Engineer: The target is NrdH-redoxin from the Nitrospinae/Tectomicrobia group: MPPTLVLYTRRECRLCEEAKAQLRAQFPRLPVEEVDVDADPALAARHGVEVPVAFLGGVKAFKYRLDPARLRRLLAGG

The starting nanobody, numbered sequentially, is: QVQLVESGGGLVQPGRSLRLSCAASGYTVRYYEMAWYRQAPGKQRELVASIYPKGHTEYADSVKGRFTISRDNGKNTVYLQMNSLKPEDTAVYYCNVGPDSYWGQGTQVTVSS

Analyst: All structures and binding effects here are computed and would need confirming by experiment.

Engineer: What does Y27->T do? The binder's CDR1 tyrosine rests against R46, on a target helix.

Analyst: The design is predicted to bind more weakly. It has no reliable pose, so losing the ring's contact is only a possible cause.

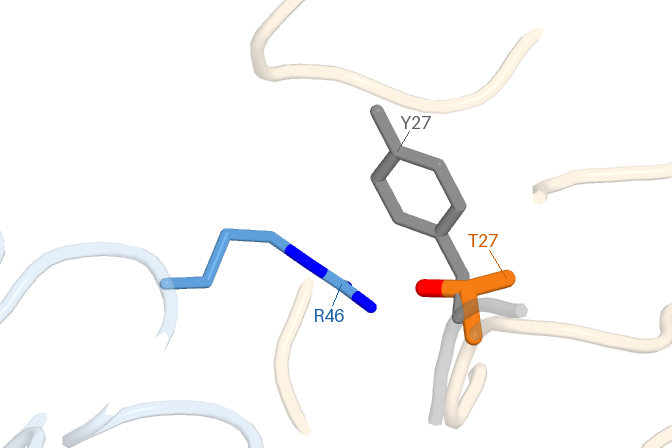
Y27->T near target R46, with the old side chain gray, the new one orange and target residues blue. In every panel, a dashed line is a polar contact in that particular model; the description keeps to bonds found in a majority of the models.

Engineer: And P53->N in CDR2? The proline lies on the target's strand residues V6 and V35.

Analyst: It comes out far behind the start in the prediction. Its placement is uncertain, but a polar amide plausibly suits those valines poorly.

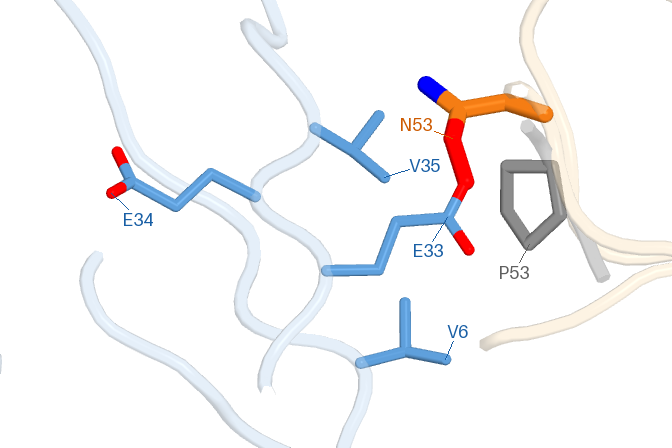
P53->N with target V6, E33, E34 and V35.

Engineer: Binder Y31 touches target V35, A39, D40 and L43, with a backbone hydrogen bond to Y8. What about Y31->N?

Analyst: Binding is far less likely, by the model. No dependable pose emerges, though asparagine is probably too small and polar to replace the ring.

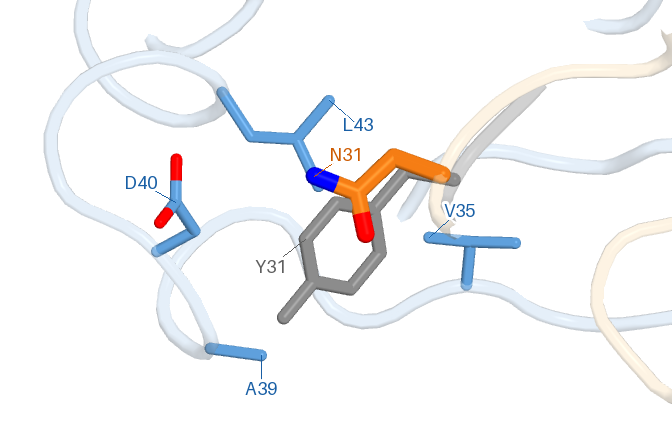
Y31->N laid onto the earlier pose, beside target V35, A39, D40 and L43.

Engineer: What about E33->Q/K54->R/H56->R/G98->L? Binder E33 touches target G57 and hydrogen-bonds to G58's backbone, while K54 meets the target's own E33. H56 grazes target T4 and E33, and G98 grazes G58.

Analyst: This design is predicted to bind more tightly and becomes the current lead. R56 lies against target T4 and P31, with a hydrogen bond to T4 and a backbone one to E33. L98 covers target G58, R54 keeps the lysine's contacts, and Q33 makes only faint ones. Added packing may help, but no single mutation can take the credit.

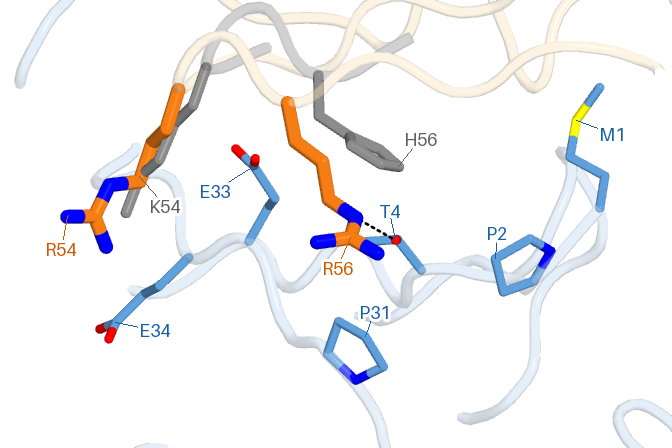
H56->R and K54->R with target residues including T4, P31 and E33.

Engineer: In that lead, binder Y32 contacts target L43 and hydrogen-bonds to R46. How does Y32->L fare?

Analyst: It falls behind in the prediction. Leucine only brushes target Y8 and L43, suggesting that it lacks the ring's reach toward the helix.

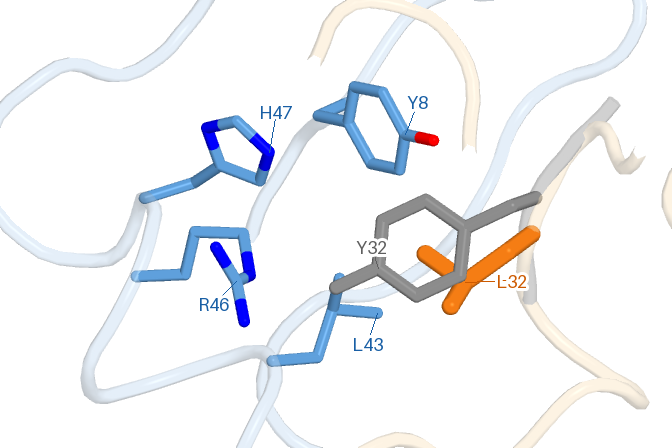
Y32->L among target Y8, L43, R46 and H47.

Engineer: And T28->E, where the CDR1 threonine skims target D40?

Analyst: Predicted binding is about the same, so T28 stays. Glutamate brings a like charge near D40, perhaps offset by a salt bridge appearing between binder D100 and target R46.

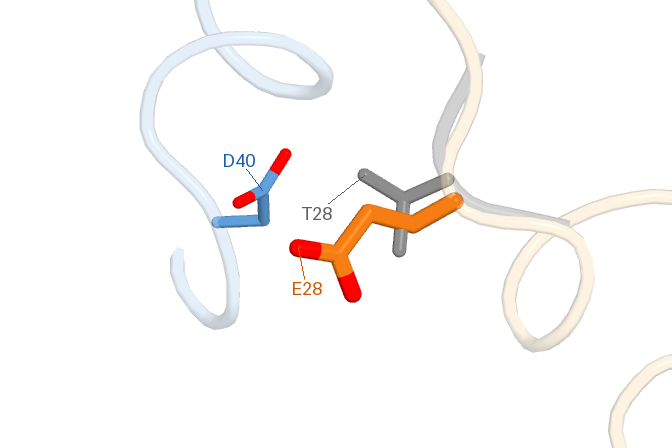
T28->E beside target D40.

Engineer: What happens with R56->S, given that arginine's contacts with target T4, P31 and E33?

Analyst: It comes out level in the prediction, and the lead keeps R56. Serine hydrogen-bonds to target E33, so the long, charged side chain seems dispensable.

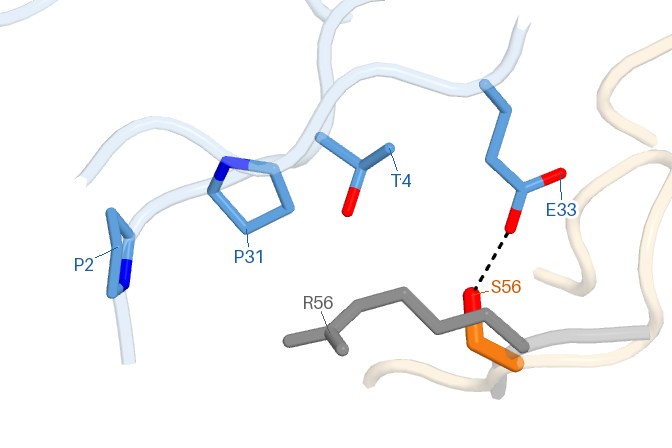
R56->S with target P2, T4, P31 and E33.

Engineer: How about P53->N in the current lead, where proline touches target V6, E33 and V35?

Analyst: The design is predicted to bind far more weakly. Asparagine keeps the V35 contact and hydrogen-bonds to target E34's backbone, but leaves V6, and binder Y31 loses its bond to Y8. Proline's nonpolar ring may both fit the valines and hold the loop in shape.

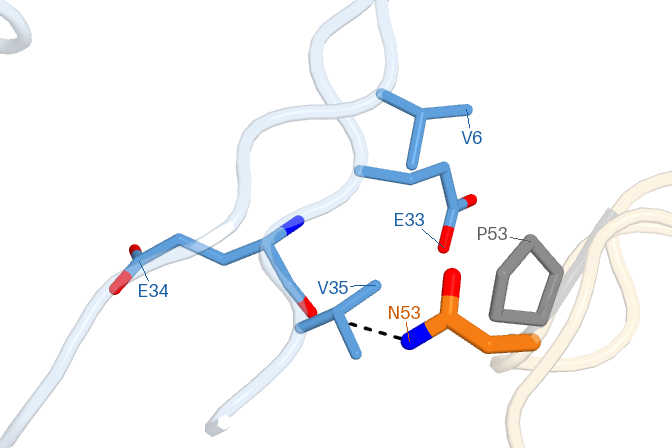
P53->N in the current lead, with target V6, E33, E34 and V35.

Engineer: Next door, binder Y52 lies across target T4, V6 and E33. What does Y52->I do?

Analyst: It is much less likely to bind, by the model. Without a trustworthy pose, I can only infer that a branched side chain replaces the flat ring poorly.

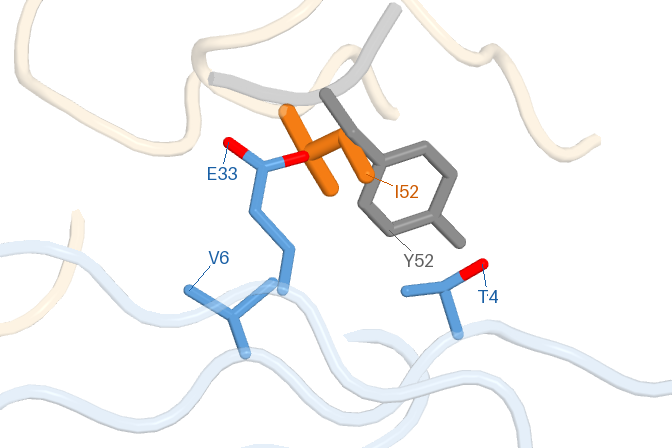
Y52->I with target T4, V6 and E33.

Engineer: And G26->K? This CDR1 glycine hardly reaches target R46.

Analyst: Predicted binding is essentially unchanged, and G26 stays. Lysine finds no lasting partner on the target.

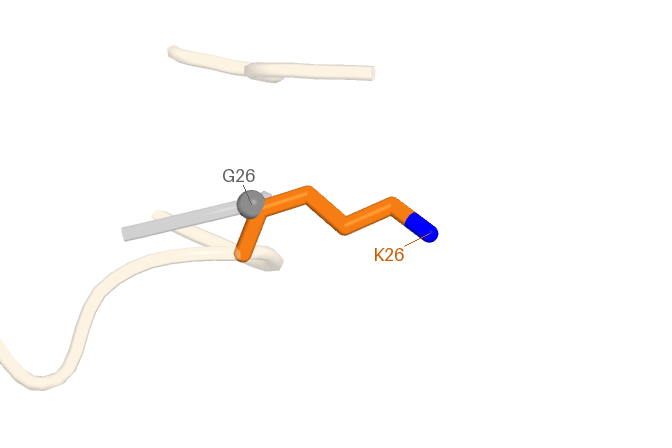
G26->K, with no target residue close enough to draw.

Engineer: Consider G26->F/Y32->M/Y52->W/E58->P. G26 and Y32 face the target helix around R46, Y52 covers T4, V6 and E33, and binder E58 touches target M1 and hydrogen-bonds to T4.

Analyst: That design lands far behind in the prediction, with no clear placement. Replacing both tyrosines is a plausible cause, but the mutations' effects cannot be separated.

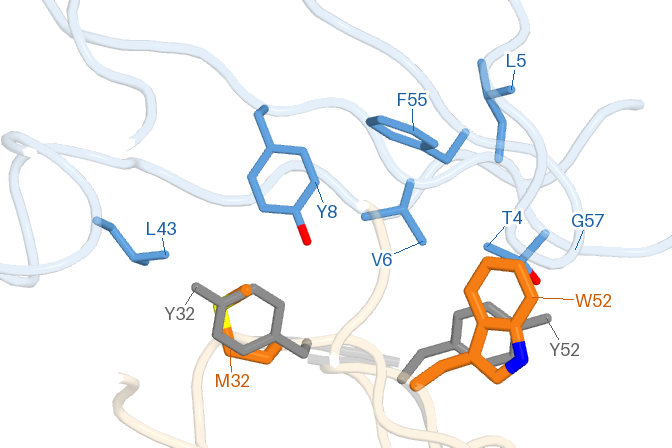
Y52->W and Y32->M with target residues including T4, V6, Y8 and L43.

Engineer: In CDR3, P99 sits against target F55 and G58. What about P99->G?

Analyst: Tighter binding is predicted, making this the current lead. Glycine only grazes G58, while binder T28 gains a hydrogen bond to target D40. A smaller, more flexible residue may let the binder settle differently.

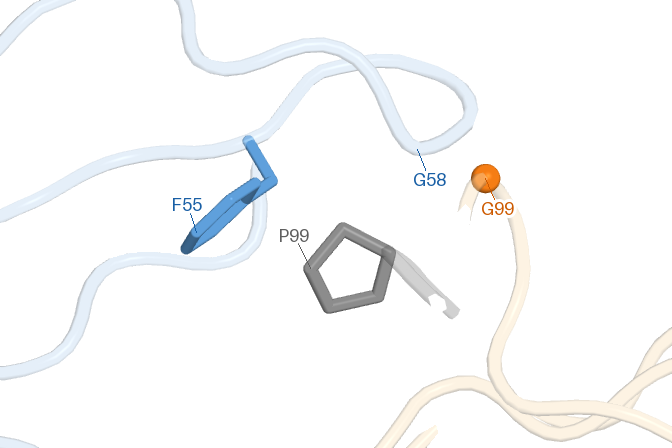
P99->G near target F55 and G58.

Engineer: Binder Y27 now just brushes target R46. How does Y27->I do?

Analyst: It comes out ahead in the prediction and is carried forward. Isoleucine touches R46 just as lightly, but binder D100 regains its salt bridge to that arginine. Since threonine fares worse than tyrosine in the starting design, a sizeable hydrophobic residue may support the loop.

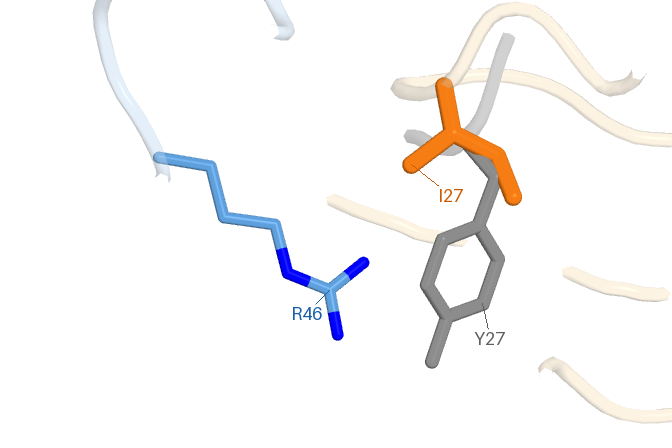
Y27->I beside target R46.

Engineer: What about Y31->F/Y32->F/L98->T/G99->N? The tyrosines cover the target helix around L43, L98 rests on target G57 and G58, and G99 skims G58.

Analyst: The model makes binding far less likely. Both phenylalanines keep the tyrosines' contacts, T98 retains only G58, and N99 touches target F55 and hydrogen-bonds to Y8. These contacts don't explain so large a drop or single out a mutation.

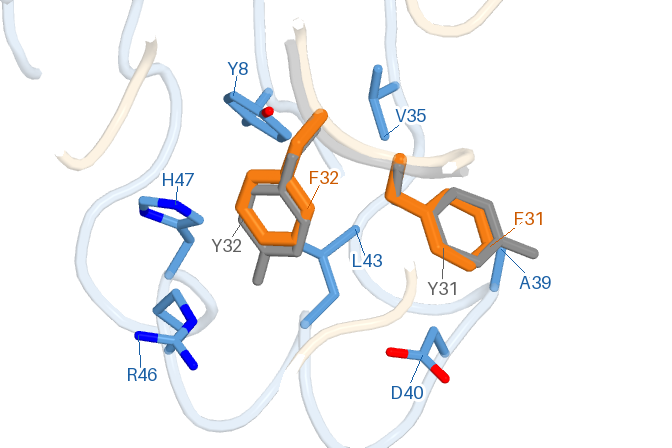
Y31->F and Y32->F with target residues including Y8, V35, L43 and R46.

Engineer: And Y52->F? In the current lead, this tyrosine also hydrogen-bonds to target T4's backbone.

Analyst: It is predicted to bind more weakly. The ring contacts survive, but that bond disappears, as does binder R56's bond to target P2's backbone. Given the larger loss with isoleucine, both ring and hydroxyl seem useful.

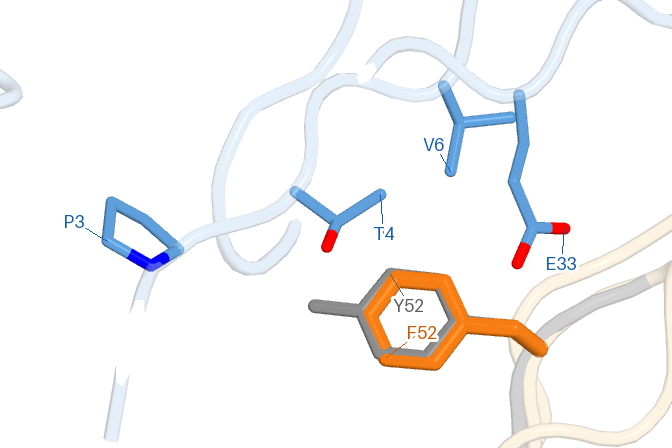
Y52->F with target P3, T4, V6 and E33.

Engineer: What does I27->E do, where isoleucine lightly touches target R46?

Analyst: It comes out far behind in the prediction. Glutamate forms a salt bridge with R46, yet binder T28 loses its bond to target D40. The charge pair apparently cannot make up for losing a hydrophobic side chain here.

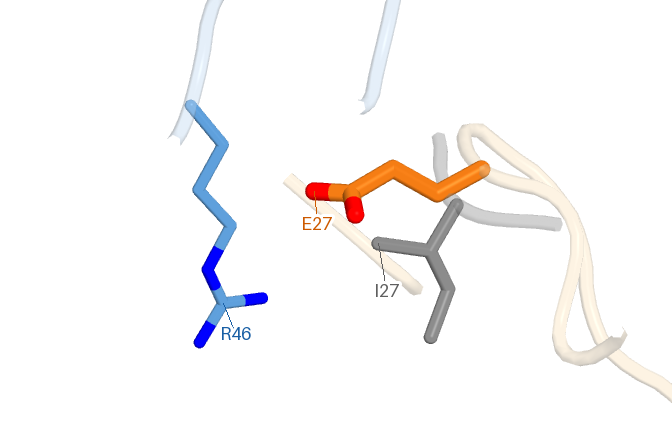
I27->E beside target R46.

Engineer: Which design is best overall?

Analyst: The one carrying Y27->I/E33->Q/K54->R/H56->R/G98->L/P99->G is predicted to bind far more tightly than the start, with moderate confidence in its interface. Its sequence is: QVQLVESGGGLVQPGRSLRLSCAASGITVRYYQMAWYRQAPGKQRELVASIYPRGRTEYADSVKGRFTISRDNGKNTVYLQMNSLKPEDTAVYYCNVLGDSYWGQGTQVTVSS

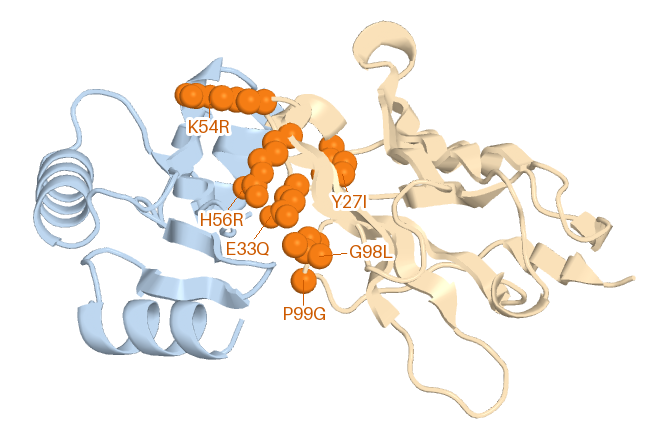
The final complex, with the target pale blue, the binder pale orange and side chains that differ from the start as orange spheres.

Engineer: So what does this target want from a binder?

Analyst: The predictions favor tyrosines at binder positions 31 and 32 against the helix around target L43, with Y52 and P53 covering the strands at T4, V6 and V35. They also favor hydrophobic isoleucine at 27 and glycine over proline at 99. Around that core, binder T28 and D100 pair with target D40 and R46, R54 meets target E33, and L98 covers G57 and G58, though their separate contributions are unresolved.

Binder positions 26, 28 and 56 each tolerate the single substitution tried. The predictions argue against threonine or glutamate at 27, asparagine at 31 or 53, and removing the ring at 32 or 52. A new hydrogen bond or salt bridge does not by itself mean tighter predicted binding.